Mutations in a nanobody designed against a carph-isopro domain-containing protein

Target, a carph-isopro domain-containing protein from Sphingomonas profundi: MASGLPLFTRFGGIRPMAKTLGEASSNVQDWKRRRRIPTSKQPKVLEIGNRIGLNLTAEDVMFPFPEDRPADHARKPHPDFGDMEPAR

Starting nanobody, numbered sequentially like the target: QVQLQESGGGLVQAGGSLRLSCVASGRTSSDNIMVWFRQAPGKERKFVAAINDDWTNYAESVKGRFTISRDNAKNTVHLQMNSLKPEDTAVYYCHSIDIKRDPDYWGKGTQVTVSS

Predicted starting complex, target first:
């Protein structure tokens, strides 16, 4: 379940995410550029994301790019080779 | 005020197919997110599939077997269910999320029973 995917990718990209959340696409693009969801928006992202089956934790919303997580960055080692092309 | 009506449930043998429909009436919007949930007896309601314009998401247990689709002209969402298993037995609920602060809406559900 450690997907390693950015939150924005899990929502289907900027445009689908913006529509899903009722936000302007420019707002979501800004969130991606800053690599953070504004604190005031985080509850909505968590609630709506889970109603559409994304199985988000508060940490997933707090750190939209998993490599930015303190202390947990080393716990998501990328496999070396061989299995780099799973079905998506 | 949106009203959701599910249909298409029934009894089918394992390996069979069913197509569920959910028709929305009342104050509808193309911005609504349409979601299917299911609830087996004695269990919590679980996510099945969601659709928002071109984007879709599926529960892992149904990927490759179920397909969600939407007919905007008729305010209808469909769930095509193939290769059904007894584990798919549940009441299936249509759910509409209006993200502009209108209340969420749920259908009354349609029973799907898959026999071995």
């Amino acid at each position: 379940m450690a997907s390693g995917l950015p939150l924005f990718t899990r929502f289907g990209g900027i445009r689908p995410m913006a529509k899903t959340l009722g936000e302007a696409s420019s707002n979501v693009q800004d969130w991606k550029r800053r690599r953070r969801i504004p604190t005031s928006k985080q509850p909505k992202v968590l609630e709506i994301g889970n109603r559409i089956g994304l199985n988000l934790t508060a940490e997933d919303v707090m750190f939209p790019f998993p490599e930015d997580r303190p202390a947990d960055h080393a716990r998501k080692p990328h496999p070396d080779f061989g299995d780099m092309e799973p079905a998506r | 005020q949106v009203q959701l009506q599910e249909s298409g449930g029934g009894l089918v043998q394992a390996g069979g197919s069913l197509r569920l429909s959910c028709v929305a009436s009342g104050r509808t919007s193309s911005d609504n997110i349409m979601v299917w949930f299911r609830q087996a007896p004695g269990k919590e309601r679980k996510f099945v599939a969601a659709i928002n314009d071109d984007w879709t998401n599926y529960a892992e247990s149904v990927k490759g077997r179920f397909t969600i689709s939407r007919d905007n002209a008729k305010n209808t969402v469909h769930l095509q269910m193939n290769s059904l298993k007894p584990e798919d037995t549940a009441v299936y609920y249509c759910h509409s999320i209006d993200i502009k602060r209108d209340p969420d809406y749920w259908g009354k559900g349609t029973q799907v029973t898959v026999s071995s």

All structures and effects on binding were computed, and are presumably reasonable estimates rather than measurements.

1. There was reason to expect that S30Y/W55M made binding much weaker than in the starting design, the initial running best. In CDR1, Ser30 had only grazed target Lys19, whereas CDR2 Trp55 had packed against target Phe11, Gly12 and Ile52 and hydrogen-bonded to the Phe11 backbone. No reliable pose emerged. Losing the indole was a plausible cause, although the bulky Tyr30 could have contributed.

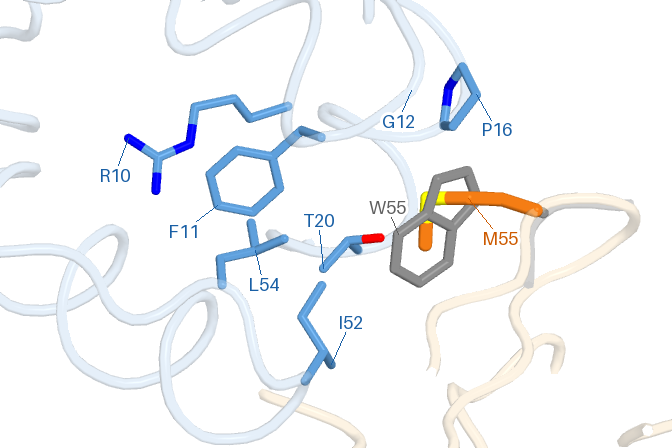
W55M near target Phe11, Gly12 and Ile52, with the old side chain gray, the new one orange and target residues blue. Here and below, any dashes link polar atoms that lie close in one sampled model; the description keeps to bonds found in a majority of the models.

2. The I33Q/I97L variant's predicted binding fell far below the running best. CDR1 Ile33 had rested against target Thr20 and Ile52, and CDR3 Ile97 against target Arg51. The variant could not be placed with confidence. A polar amide at a largely nonpolar contact, or altered branching at position 97, might have been responsible.

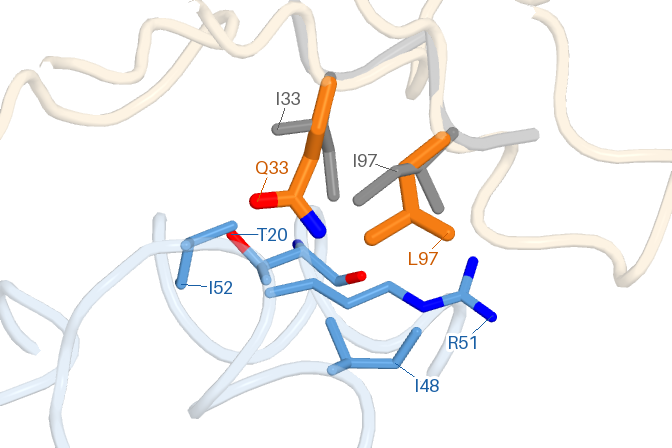
I33Q/I97L overlaid on the earlier pose, with target Thr20, Arg51 and Ile52.

3. As a variant of the running best, D31E/D54Q was predicted to be a much weaker binder. CDR1 Asp31 had formed a salt bridge with target Lys19, while CDR2 Asp54 had no stable contact. The pose became uncertain. Lengthening one acid and neutralizing the other may have disturbed charge pairing near Lys19.

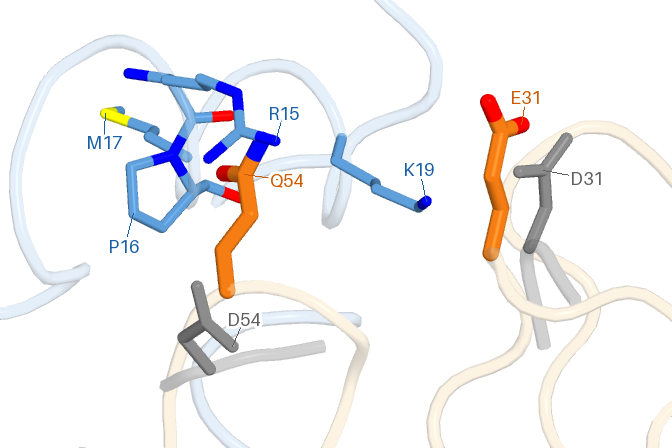
D31E/D54Q overlaid on the earlier pose, with target Arg15, Pro16 and Lys19.

4. N57L was expected to make binding much weaker. CDR2 Asn57 had hydrogen-bonded to the backbone of target Ile52 and Gly53, which a leucine side chain cannot do. This mutation alone left no dependable pose, suggesting that those bonds anchored the nanobody.

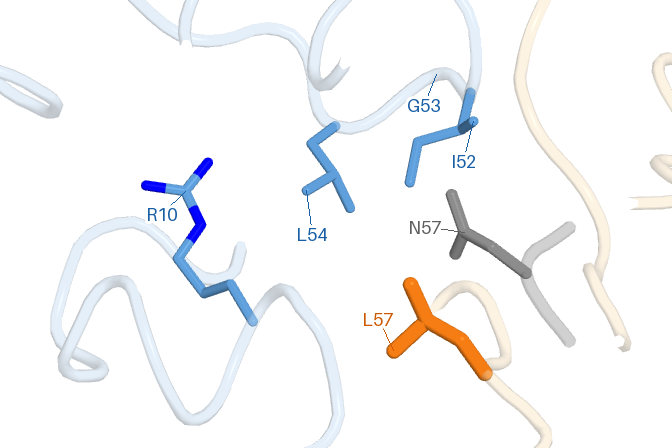
N57L beside target Ile52, Gly53 and Leu54.

5. The I33L variant's modelled binding paralleled the running best, and the mutation was not retained. Leucine kept the packing on target Ile52 but lost that on Thr20, so the Ile52 contact appeared to matter more.

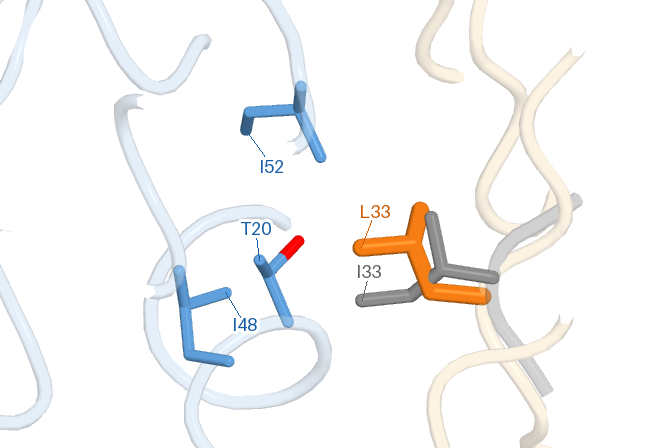
I33L with target Thr20, Ile48 and Ile52.

6. I99V/D104A, both in CDR3, gave a stronger predicted binder and became the running best. Ile99 had packed on target Leu21 and Gly22, and valine kept the Leu21 contact. Ala104 only brushed target Arg51, where aspartate had formed a salt bridge. The pose shifted, and binder Asp31 also lost its salt bridge to target Lys19. These losses did not explain the gain, which may have come from the repositioning.

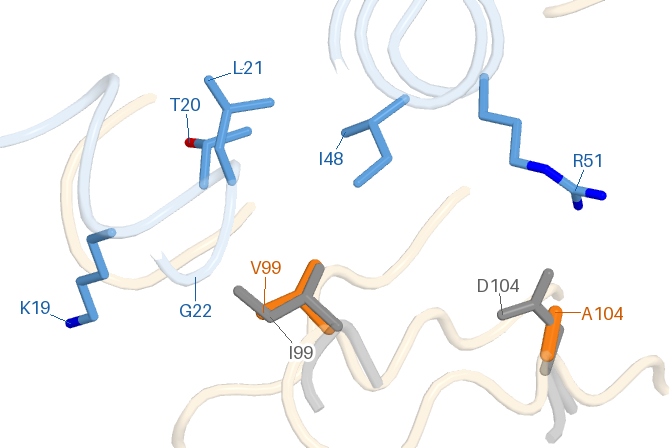
I99V/D104A near target Leu21, Gly22 and Arg51.

7. There was reason to expect that P103A made binding stronger, and it joined I99V/D104A in the running best. Neither proline nor alanine at this CDR3 position touched the target consistently. The effect was presumably indirect, perhaps through release of proline's constraint on the loop.

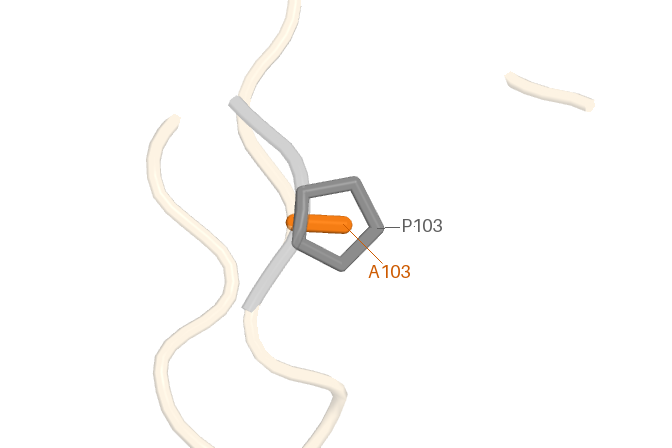
P103A with the old binder overlaid on the new pose, and no target residue close enough to be drawn.

8. The N57H/I97V variant's computed binding greatly underperformed the running best. By this stage, binder Asn57 hydrogen-bonded to the backbone of target Ile52 and Asp83 and packed on Gly82 and Met84, while binder Ile97 still lay against Arg51. No credible pose was found. Histidine may have fitted the amide's site poorly, though the shorter valine could also have cost packing.

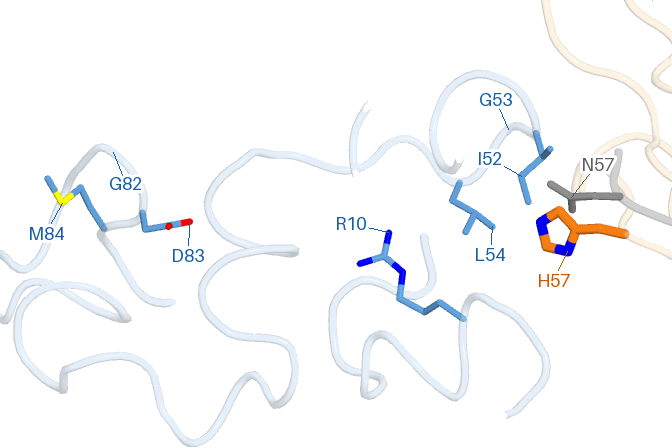
N57H among target Ile52, Gly82, Asp83 and Met84.

9. As a variant of the running best, V99R/A104L was a far weaker predicted binder. Binder Val99 had packed on target Leu21 and Gly22; arginine contacted Leu21 and Ile48 but brought its positive charge close to target Lys44. Binder Leu104 packed on target Arg51, which alanine had scarcely reached. Repulsion may have outweighed the added packing, but neither mutation was tested alone.

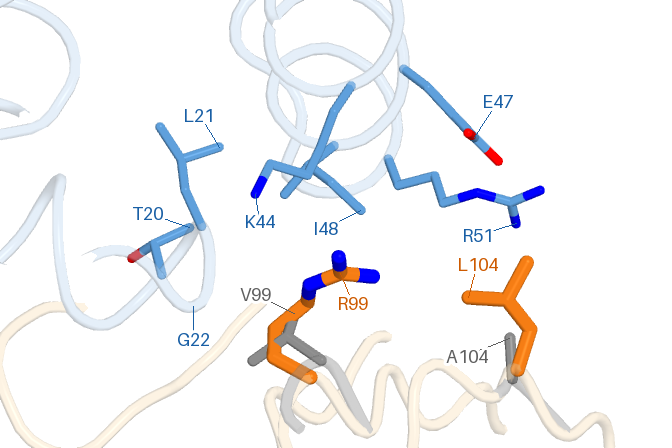
V99R/A104L with target Leu21, Lys44, Ile48 and Arg51.

10. Y58F was expected to make binding neither stronger nor weaker, and was not kept. CDR2 Tyr58 had marginal contact with target Gly82, and phenylalanine had no steady contact. The hydroxyl appeared dispensable.

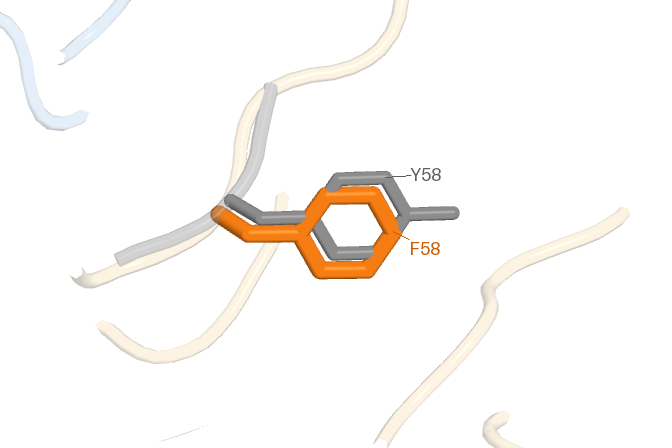
Y58F, with no target residue near enough to be drawn.

11. The N52L/A103R variant's predicted binding roughly matched the running best, which stayed in place. CDR2 Asn52 had skimmed target Thr20 and Ala87, whereas leucine packed on Lys19 and Thr20. Binder position 103 still made no stable contact. In a shifted pose, binder Asp31 and Asp53 gained packing on target Lys19, and Val99 on target Ile48. Binder Asp54 lost its backbone bond to target Ala87, and Trp55 lost its hydrogen bond to target Thr20 and packing on Met84. The changes apparently balanced.

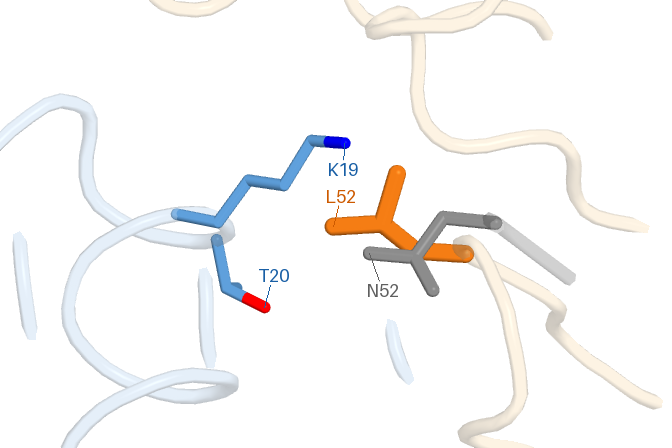
N52L beside target Lys19 and Thr20.

12. D54N produced a weaker predicted binder than the running best. Binder Asp54 now formed a salt bridge with target Lys19 and a backbone-to-backbone hydrogen bond with Ala87. Asparagine, similar in size but neutral, kept only the backbone bond. The charge therefore seemed important, and new packing of binder Trp55 on target Thr20 did not compensate.

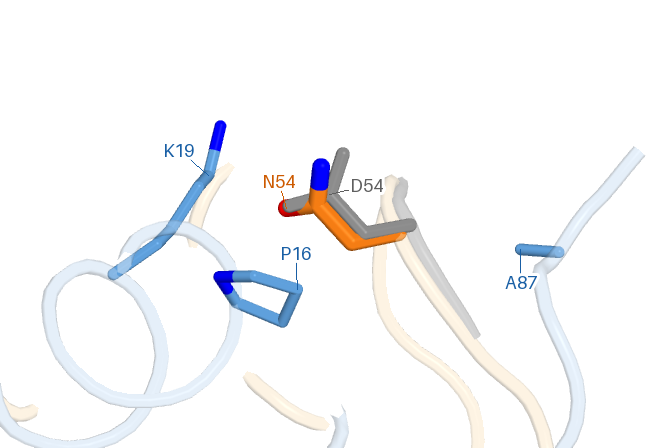
D54N with target Pro16, Lys19 and Ala87.

13. There was reason to expect that D54E/H95I made binding much weaker. Binder Asp54 had engaged target Lys19 and Ala87, and CDR3 His95 had both hydrogen-bonded to and packed on target Arg51. No trustworthy pose remained. Glutamate preserved the charge but may have been too long, while isoleucine could not supply the side-chain hydrogen bond.

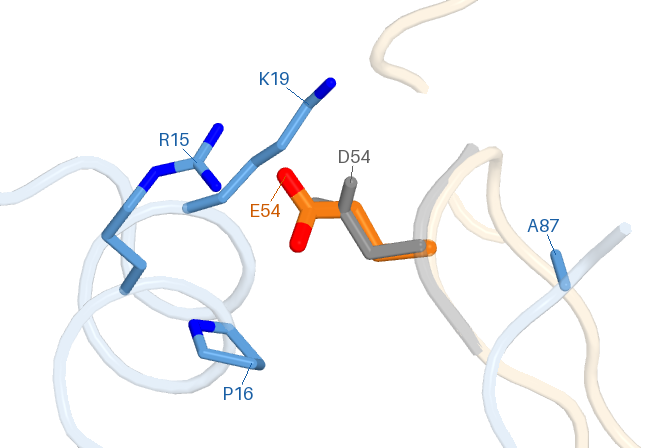
D54E near target Arg15, Lys19 and Ala87.

14. The V35Y/H95R variant's modelled binding fell well short of the running best, and its pose was unresolved. CDR1 Val35 had lain at the edge of target Arg51, which binder His95 engaged directly. Tyrosine may have crowded this site, and arginine would have placed a like charge beside Arg51.

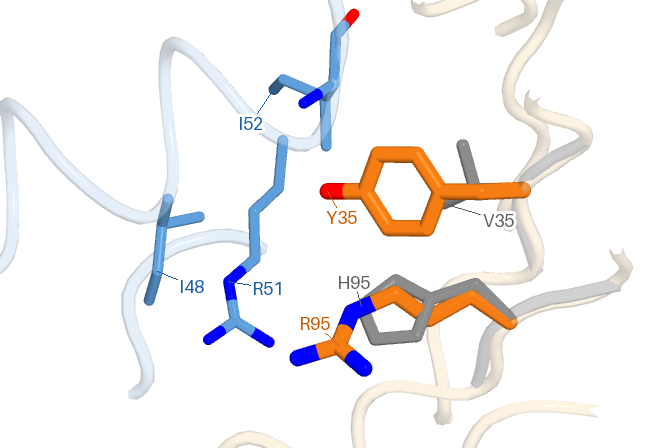
V35Y/H95R overlaid on the earlier pose, with target Ile48, Arg51 and Ile52.

15. As a variant of the running best, N52Q/T56G was predicted to bind much more weakly. Unlike the loosely engaged Asn52, binder Gln52 hydrogen-bonded to target Thr20 and the Lys19 and Thr20 backbone, and packed on Lys19. Binder Asp31 and Asp53 gained packing on target Lys19, and Trp55 on target Pro16, although Trp55 lost its Thr20 bond. CDR2 Thr56 had paired backbone-to-backbone with target Glu85, whereas glycine made no steady contact. Its flexibility may have loosened that pairing, but the two mutations were not separated.

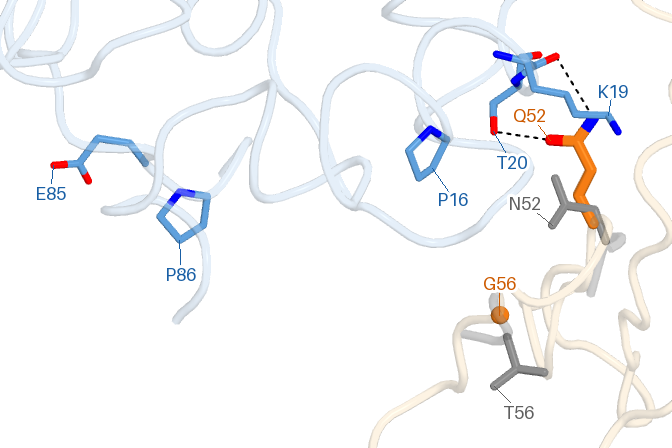
N52Q/T56G with target Lys19, Thr20 and Glu85.

16. Y58F/I97D was expected to make binding much weaker. Binder Tyr58 had only grazed target Gly82, while Ile97 had packed on target Arg51. The variant had no well-defined pose. Because Y58F alone had changed little, I97D was the likelier cause, suggesting that an opposite charge could not replace nonpolar packing against this arginine.

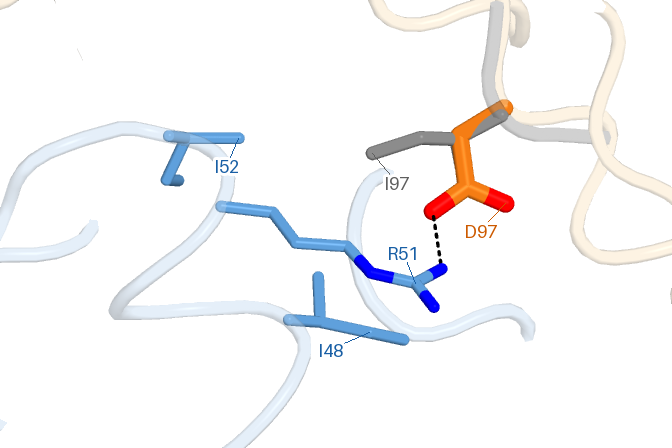
I97D with target Ile48, Arg51 and Ile52.

17. The D54I/H95W variant's predicted binding greatly underperformed the running best. Binder Ile54 packed on target Pro16 and Lys19 but lost aspartate's salt bridge and the Ala87 backbone bond. Binder Trp95 packed on target Arg51 without histidine's hydrogen bond, and binder Ile97 lost its own Arg51 contact. Nonpolar bulk apparently substituted poorly for these polar interactions.

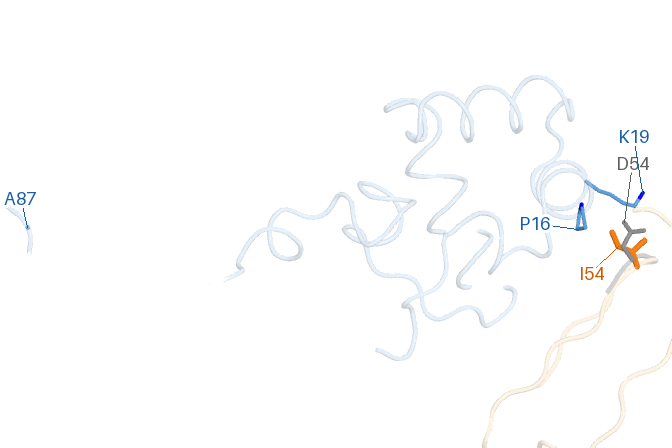
D54I beside target Pro16, Lys19 and Ala87.

The best design overall was variant 7, carrying I99V/P103A/D104A. It had a confidently modelled interface and was predicted to bind far better than the starting nanobody.

Final sequence: QVQLQESGGGLVQAGGSLRLSCVASGRTSSDNIMVWFRQAPGKERKFVAAINDDWTNYAESVKGRFTISRDNAKNTVHLQMNSLKPEDTAVYYCHSIDVKRDAAYWGKGTQVTVSS

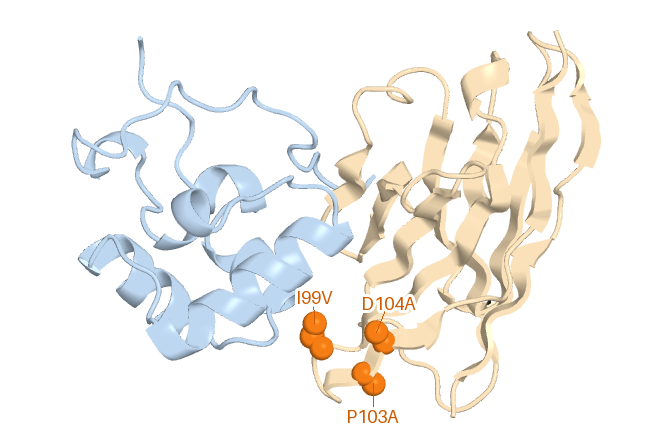
The final complex, with the target pale blue, the binder pale orange and the side chains changed by I99V/P103A/D104A as orange spheres.

The predictions favored a nonpolar surface around target Ile52, supplied by binder Ile33 (or leucine), Phe47, Ala50 and Trp55. Target Arg51 was best met by packing from binder Phe37 and Ile97 and by a hydrogen-bonding His95, while its salt bridge to position 104 was dispensable. Target Lys19 favored short acidic partners, binder Asp53 and Asp54, with the clearest evidence for Asp54. Binder Asn57 provided a small amide for the backbone of target Ile52 and Asp83, and the backbones of binder Asp54 and Thr56 paired with target Ala87 and Glu85. In CDR3, the predictions favored alanine over proline at 103, along with the compact Val99 and Ala104 pair.

They disfavored leucine at binder position 57 and loss of the charge at 54. Less certainly, because these mutations came in pairs, they argued against replacing binder Trp55 or His95, and against an acid at 97, glycine at 56 or a positive charge at 99 near target Lys44.